# Nanobody substitutions against a Pseudoalteromonas ATPase-domain protein

The target was a histidine kinase/HSP90-like ATPase domain-containing protein from Pseudoalteromonas, and the sequence used may represent just one domain of it.

Target sequence: MSLFHSPFLTRPHFLYWLIQSQLKALSYLIAERDIQMSFDLSRYQVWLPSATAKIVIGNLIRNAMQHTFCGTIEIHQHQDLITIKKTESIDNLAPQIDTLGYGLGLKLVEQLCQQLNWQCHIEFVKGGCCASVYLCKH

The binder was a 118-residue nanobody (VHH), numbered sequentially along its chain rather than by an antibody convention.

Starting design: QVKLEESGGGLVQAGGSLRLSCAASGSTISDYDVGWFRQAPGKEREFVADITSSGDDTYYADSVKGRFTIYRDNYKNTVYLQMNSLKPEDTAVYYCNAPNVSRLEFYWGQGTQVTVSS

The two are predicted to dock like this:
């Protein structure tokens, strides 16, 4: 099997534009909620499989938006690292942040990252979660 | 409501030049990063160039670097793409995009056709 027929054919992407496209597609999920968004994004070009990259980035953003009822979502991108930190308000009586749906969504991300040899780290903290993905082979 | 209108497309011979415009109405274009994308028939939309809201930084796809220049004229509320040394592979519909991620605002124009004949 030659390298030229790989299903993971990579293309140059600016992560800023990939993240922006997923934010546009998913922002309806928080339209009726008291959620503060914070962004720290930069232009950095990476070579990645377009469809899979959109799925990974989309699932990270979707999980944060779907499973934060009231609180904050922070999206940081530096070079090939994307970090999404979500924090639920301590006074919020909404469902807990580590619901079954949130955990299942992150499992898909972990499986895709393993397939792509991308590093994925998920850390549960007080009132929130921090998910990080390096979107290149290490 | 922000509306973006692209103009300046057309038919041009290989080696020629065109200047595309992305004019904004309903808001101030300087509040937005602006990018140009293009889509040829049967292909995926691809990044061409962008300029930050401050105007301090520009970025280009490798295929257009050195031939295309993106710049702002905030007085005219417009972002331009100067396209020089055009090639047949530059033939596409060109779209401008104006996101403001901090405001979760994302706008696209309707597109302008560029056709480069050999």
């Amino acid at each position: 099997m030659s390298l030229f027929h790989s299903p993971f054919l990579t293309r140059p992407h600016f992560l800023y534009w990939l993240i922006q496209s997923q934010l546009k597609a998913l922002s309806y999920l928080i339209a009726e909620r008291d959620i503060q968004m914070s962004f720290d994004l930069s232009r950095y070009q990476v070579w990645l499989p377009s469809a899979t990259a959109k799925i990974v980035i989309g699932n990270l953003i979707r999980n944060a938006m779907q499973h934060t009822f009231c609180g904050t979502i922070e999206i940081h991108q530096h070079q090939d690292l994307i970090t999404i930190k979500k924090t639920e308000s301590i006074d919020n009586l909404a469902p807990q942040i580590d619901t079954l749906g949130y955990g299942l969504g992150l499992k898909l991300v972990e499986q895709l990252c393993q397939q792509l040899n991308w590093q994925c780290h998920i850390e549960f903290v007080k009132g929130g979660c921090c998910a990080s993905v390096y979107l290149c082979k290490h | 409501q922000v509306k973006l209108e692209e103009s300046g497309g057309g038919l041009v011979q290989a080696g020629g030049s065109l200047r595309l415009s992305c004019a904004a109405s309903g808001s101030t274009i300087s509040d937005y990063d602006v990018g140009w994308f293009r889509q040829a028939p049967g292909k995926e939309r691809e990044f061409v160039a962008d300029i930050t809201s401050s105007g301090d930084d520009t970025y280009y796809a490798d295929s257009v670097k050195g031939r295309f220049t993106i710049y702002r004229d905030n007085y005219k509320n417009t972002v331009y793409l100067q396209m020089n040394s055009l090639k047949p592979e530059d033939t596409a519909v060109y779209y401008c995009n104006a996101p403001n991620v901090s405001r979760l605002e994302f706008y696209w124009g309707q597109g302008t056709q560029v056709t480069v004949s050999s």

The site centred on a target helix bearing Tyr16, Trp17, Gln20, Leu23, Lys24 and Ser27, with Phe14, Phe39 and Arg43 nearby. It offered aromatic and aliphatic surfaces interspersed with polar groups. All structures and binding effects described here were computed, not measured.

In the starting model, the binder's Asp33 (CDR1) and Asp50 (CDR2) formed salt bridges with target Arg43 and hydrogen-bonded to Tyr16 and Trp17, respectively. Binder framework residues Phe37 and Phe47 lay against Trp17, while CDR3 covered the helix and reached Phe39. Each step was compared with the best design up to that point, called the working design.

## Step 1: P99A

Replacing Pro99 in the binder's CDR3 with alanine strengthened the modelled interaction. Proline had rested against target Trp17 and Gln20, whereas alanine only grazed Gln20. Since contact diminished, extra packing at this position could not explain the gain. Removing the ring may have relieved crowding or let the loop backbone settle more comfortably. P99A entered the working design.

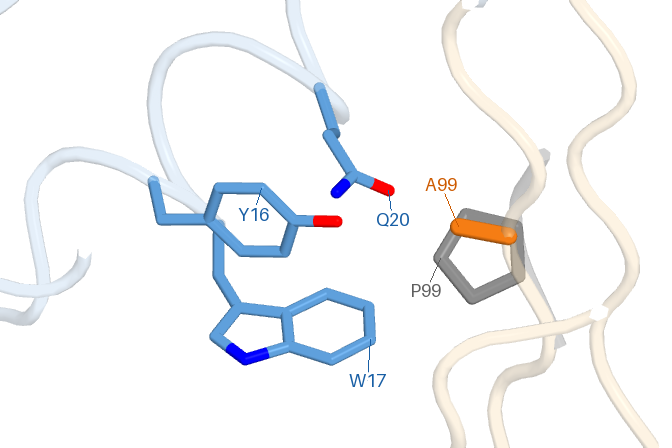
P99A beside target Tyr16, Trp17 and Gln20, with the old side chain in gray, the new one in orange and target residues in blue. In every panel, a dashed line is a polar contact in that particular model; the discussion ignores those that don't recur across predictions.

## Step 2: G35A, Y59R and F106W

Together, G35A in CDR1, Y59R in CDR2 and F106W in CDR3 were predicted to be strongly deleterious, and no reliable binding pose emerged. Beforehand, binder Gly35 had lightly touched target Trp17, Tyr59 had lain against Phe14 and Arg43, and Phe106 had covered Gln20, Leu23 and Lys24.

Added bulk at 35 or 106 could have caused crowding, and an arginine at 59 could have been repelled by target Arg43. These possibilities could not be separated, and all three substitutions were discarded.

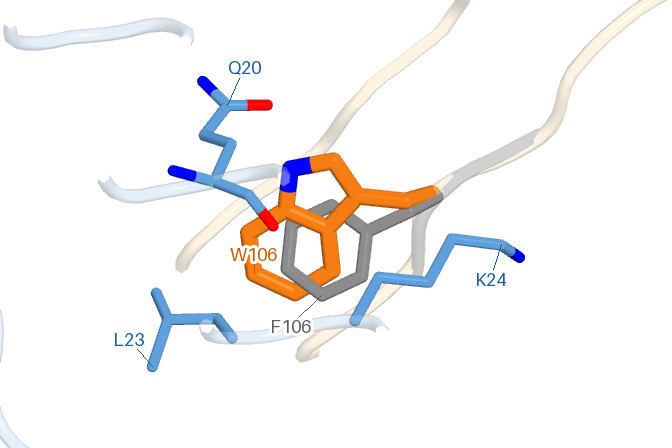
F106W near target Gln20, Leu23 and Lys24, with the variant superimposed on the earlier design's pose.

## Step 3: I51P

The CDR2 substitution I51P was inferior by the score. Neither isoleucine nor proline made a persistent contact with the target, so any effect was probably indirect. Proline lacks a backbone amide hydrogen and often disrupts strands, and here it may have disturbed the support for the binder's neighbouring Asp50. Ile51 was retained.

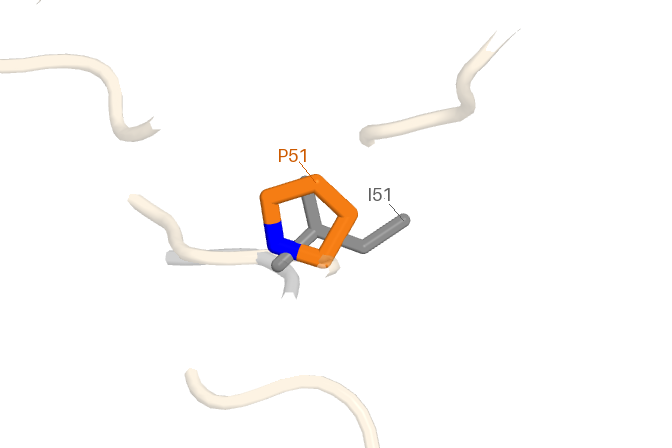
I51P in the binder, with no target residue near enough to be drawn.

## Step 4: V101L

V101L, in CDR3, was predicted to stabilize the complex. In the working design, valine had contacted target Tyr16, Gln20, Phe39 and Leu41, and leucine kept the same partners. This largely nonpolar patch suited an aliphatic side chain, and leucine's extra carbon and longer reach plausibly filled it more completely. V101L was carried forward alongside P99A.

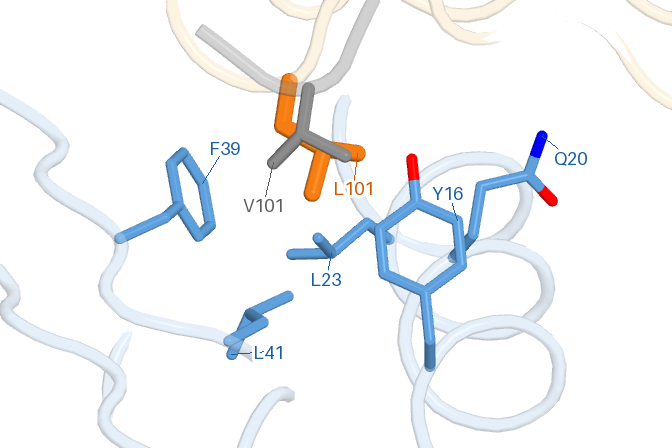
V101L among target Tyr16, Gln20, Leu23, Phe39 and Leu41.

## Step 5: D50P

The modelled interaction became weaker with D50P in CDR2. Aspartate had packed against and hydrogen-bonded to target Trp17 while forming a salt bridge with Arg43. Proline could make neither polar interaction and merely brushed Phe14 and Trp17.

Elsewhere, binder Thr52 gained contact with Arg43, and Leu101 exchanged target Leu41 for Leu23. These adjustments apparently did not make up for the missing carboxylate, although backbone strain from proline may also have contributed. Asp50 stayed.

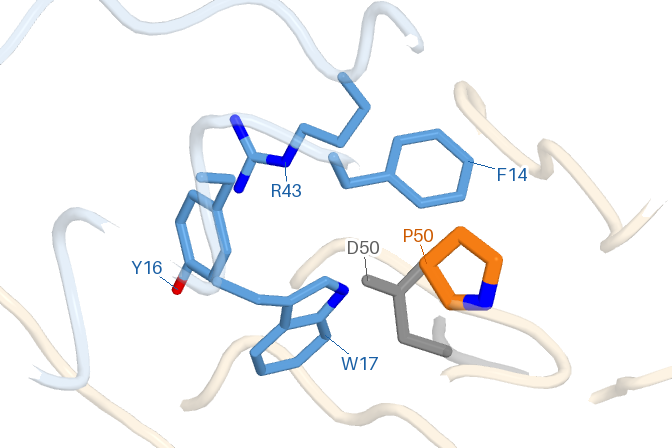
D50P with target Phe14, Tyr16, Trp17 and Arg43.

## Step 6: S102D

Introducing a negative charge into CDR3 with S102D was predicted to be neutral. Both serine and aspartate made only glancing contact with target Phe39. The position seemed peripheral enough to tolerate a carboxylate, but the new charge found no partner. The working design kept Ser102.

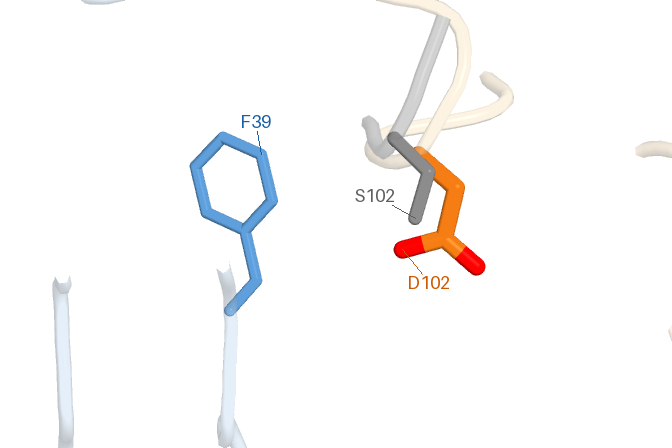
S102D next to target Phe39.

## Step 7: Y59F

Y59F, in CDR2, left the predicted interaction essentially unchanged. Phenylalanine lay against target Phe14 and Arg43 just as tyrosine had. The tyrosine hydroxyl therefore appeared dispensable when the ring remained. With no clear advantage, the substitution was not adopted.

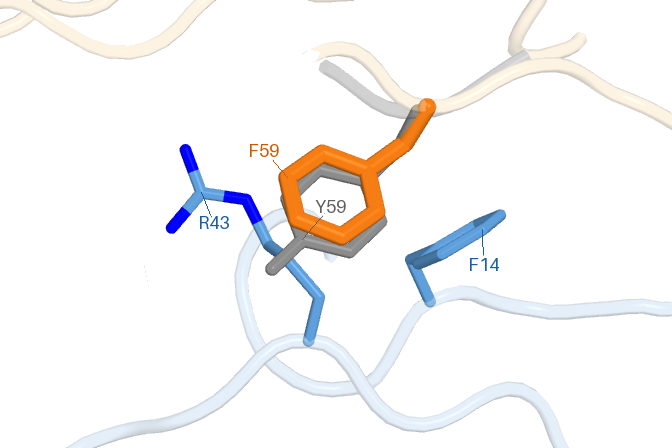
Y59F alongside target Phe14 and Arg43.

## Step 8: Y59A

Cutting the same binder side chain back with Y59A was predicted to destabilize the complex. Alanine still contacted target Phe14 and Arg43, though it had far less surface to offer, and binder Leu101 lost its contact with Leu41. Taken with Y59F, this suggested that the ring was the useful part of Tyr59, since it could pack broadly against both an aromatic neighbour and an arginine. Tyr59 remained.

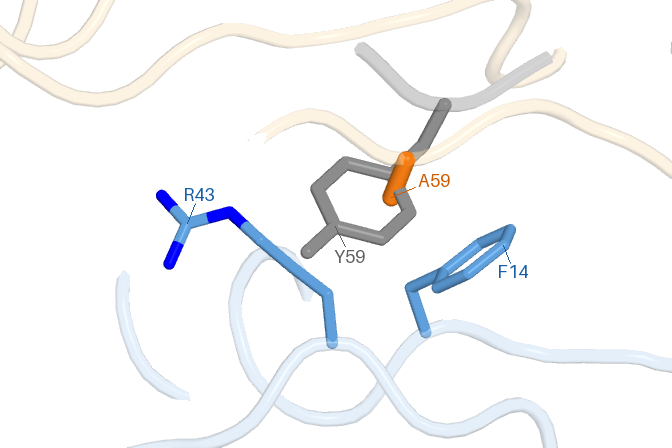
Y59A alongside target Phe14 and Arg43.

## Step 9: L101I

The isomeric swap L101I in CDR3 scored about level with the working design. Isoleucine preserved the contacts with target Phe39 and Leu41, gave up Tyr16 and Gln20, and gained Leu23. Given that leucine had outperformed valine, side-chain size seemed to matter more here than the position of the branch. Leu101 was kept.

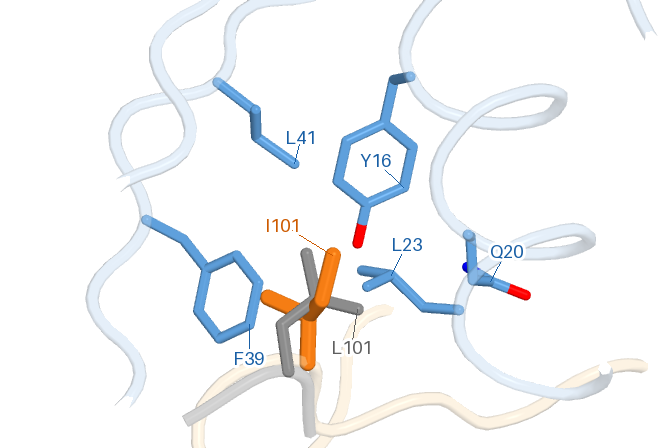
L101I among target Tyr16, Gln20, Leu23, Phe39 and Leu41.

## Step 10: G55D, D57S and A99S

The combination of G55D and D57S in CDR2 with A99S in CDR3 was predicted to be beneficial. Binder positions 55 and 57 had no lasting target contact before or after. At 99, serine preserved the packing that alanine had by then made against target Gln20 and added a hydrogen bond to it. Binder framework residue Glu44 also gained a hydrogen bond to target Ser50.

A small hydroxyl-bearing side chain was a reasonable match for a glutamine amide. However, no variant isolated A99S, and the CDR2 substitutions might have acted through loop shape or charge placement. The gain belonged to the set, and all three joined the working design.

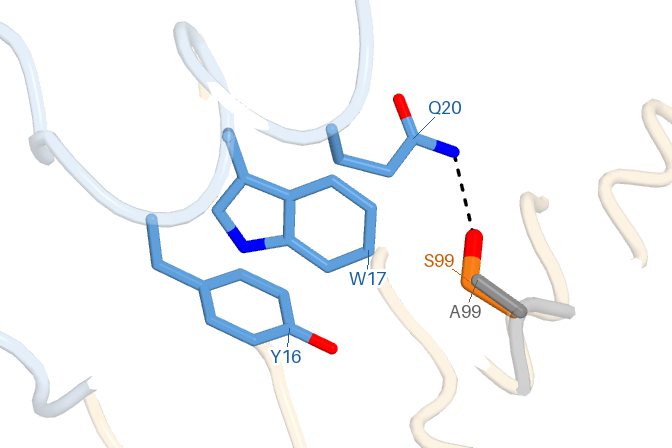
A99S near target Tyr16, Trp17 and Gln20.

## Step 11: L104I

With L104I in CDR3, the modelled interaction became much weaker. Leucine had skimmed target Ser27, Ile30, Met37 and Phe39. Isoleucine packed against Met37 alone, and the hydrogen bond between binder Glu44 and target Ser50 disappeared.

Such light contacts did not readily explain so large a penalty. Leucine's shape may have helped maintain a CDR3 conformation that branching next to the backbone disturbed. Leu104 was retained.

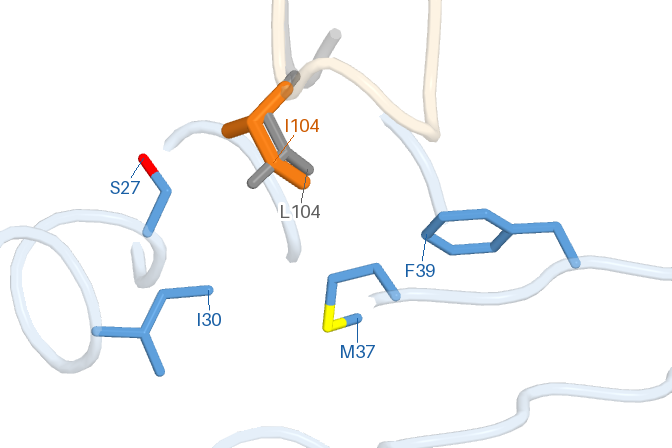
L104I near target Ser27, Ile30, Met37 and Phe39.

## Step 12: F106Q

F106Q, also in CDR3, proved markedly inferior by the score. Phenylalanine had spanned target Gln20, Leu23 and Lys24, while glutamine reached only Lys24. Binder Asp33 and Leu101 both lost their packing against Tyr16, and Asn97 lost a hydrogen bond to Gln20, although Ser99 gained contact with Trp17.

The ring probably covered Leu23 and the carbon chains of its polar neighbours in a way that a flexible amide could not. The wider losses suggested that it also steadied the binder on the helix. Phe106 stayed.

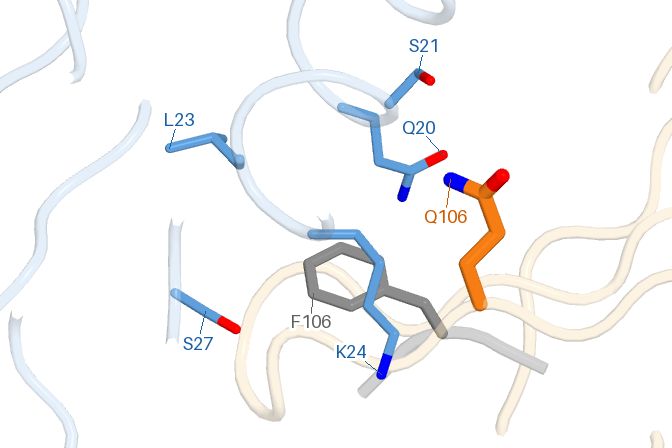
F106Q with target Gln20, Ser21, Leu23, Lys24 and Ser27.

## Step 13: S99Y

Enlarging the CDR3 residue with S99Y was predicted to destabilize the complex severely. Tyrosine packed against target Tyr16 and Gln20 and hydrogen-bonded to Arg43, but gave up serine's hydrogen bond to Gln20. Around it, binder Asp33 lost packing against Tyr16, Asp50 lost its hydrogen bond to Trp17, and Asn97 lost packing against Trp17.

The large ring apparently made its own contacts at its neighbours' expense. This agreed with the earlier preference for alanine over proline and pointed to limited room at 99. The working design kept serine.

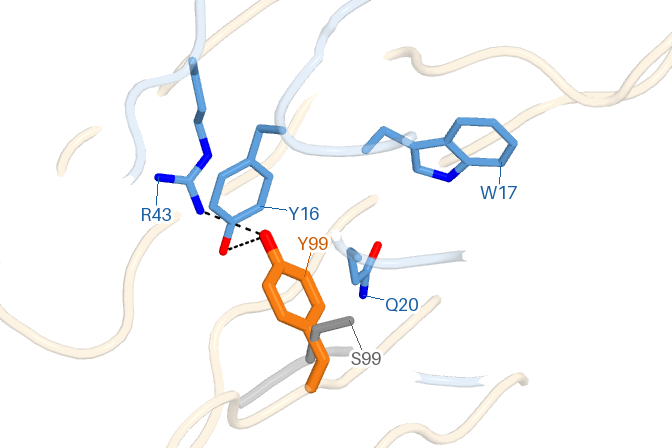
S99Y among target Tyr16, Trp17, Gln20 and Arg43.

## Step 14: L104E

L104E in CDR3 was predicted to be highly deleterious, leaving no dependable pose from which to read new contacts. Leucine had sat lightly against target Ser27, Ile30, Met37 and Phe39, a mostly nonpolar surface with no positive charge to pair with glutamate. Yet nonpolar isoleucine had also fared badly, so charge alone could not account for both results. A need for leucine's particular shape and hydrophobicity was the more consistent inference, and Leu104 remained.

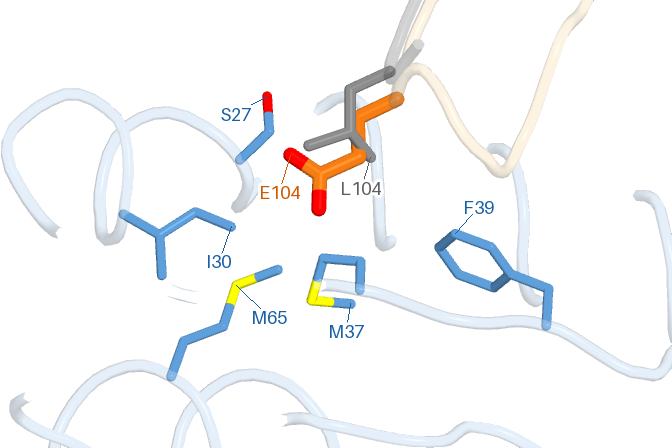
L104E near target Ser27, Ile30, Met37, Phe39 and Met65, with the variant overlaid on the earlier design's pose.

## Step 15: G35Y, T52S and Y59V

Combining G35Y in CDR1 with T52S and Y59V in CDR2 weakened the modelled interaction greatly, and the binder could not be placed with confidence. Previously, binder Gly35 had grazed target Trp17, Thr52 had brushed Arg43, and Tyr59 had packed against Arg43.

Tyrosine at 35 may have crowded Trp17, while valine at 59 removed a ring that had appeared useful. Both variants that enlarged Gly35 fared very poorly, but both also altered Tyr59 and another residue, so no single cause was established. The set was discarded.

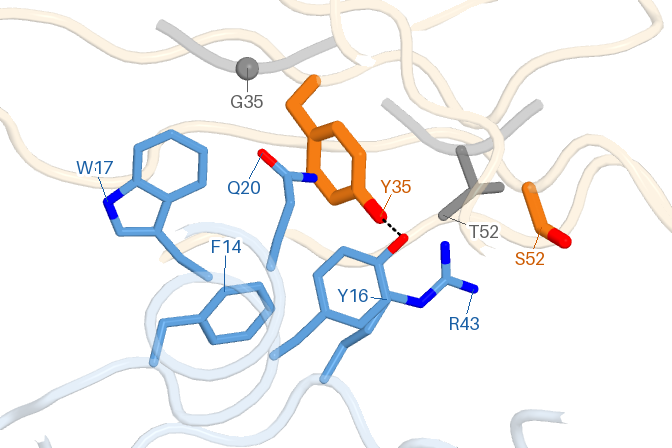
G35Y and T52S with target Phe14, Tyr16, Trp17, Gln20 and Arg43.

## The resulting design

The best design overall came from step 10 and differed from the start by G55D, D57S, P99S and V101L. It was far superior to the starting design by the score, although its predicted interface was only moderately confident.

Final design: QVKLEESGGGLVQAGGSLRLSCAASGSTISDYDVGWFRQAPGKEREFVADITSSDDSTYYADSVKGRFTIYRDNYKNTVYLQMNSLKPEDTAVYYCNASNLSRLEFYWGQGTQVTVSS

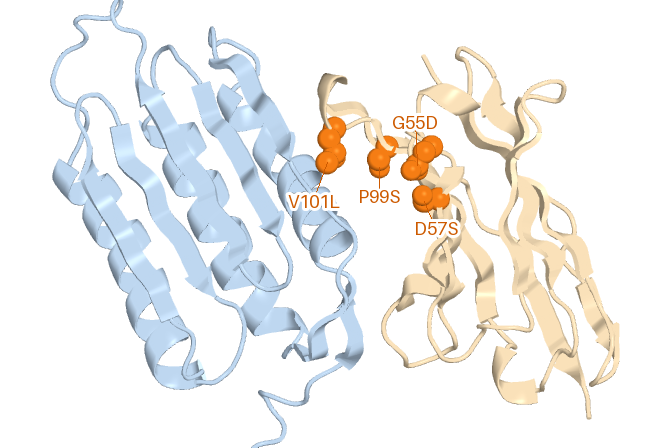
The final complex, with the target in pale blue, the binder in pale orange and side chains that differ from the start as orange spheres.

## What the predictions favored at this site

The predictions favored a polar core flanked by hydrophobic packing. Binder Asp33 and Asp50 paired with target Arg43 and hydrogen-bonded to Tyr16 and Trp17. Binder Phe37, Phe47 and Asn97 surrounded Trp17, Asn97 also bonded to Gln20, and Glu44 contacted Arg11 and Ser50. Of these binder residues, only Asp50 was substituted, so the case for the others rested on modelled contacts alone.

Position 99 suited a small residue, with serine able to hydrogen-bond to target Gln20. Position 101 preferred leucine or isoleucine against Phe39 and Leu41. Aromatic rings served well at 59, as tyrosine or phenylalanine beside Arg43, and at 106, as phenylalanine across Gln20, Leu23 and Lys24. Leucine was favored at 104 despite its light contacts, whereas 102 tolerated aspartate.

The models argued against proline at 50 or 51, bulk at 99, loss of the ring at 59 or 106, and isoleucine or glutamate at 104. More tentatively, they favored leaving Gly35 unenlarged beside target Trp17.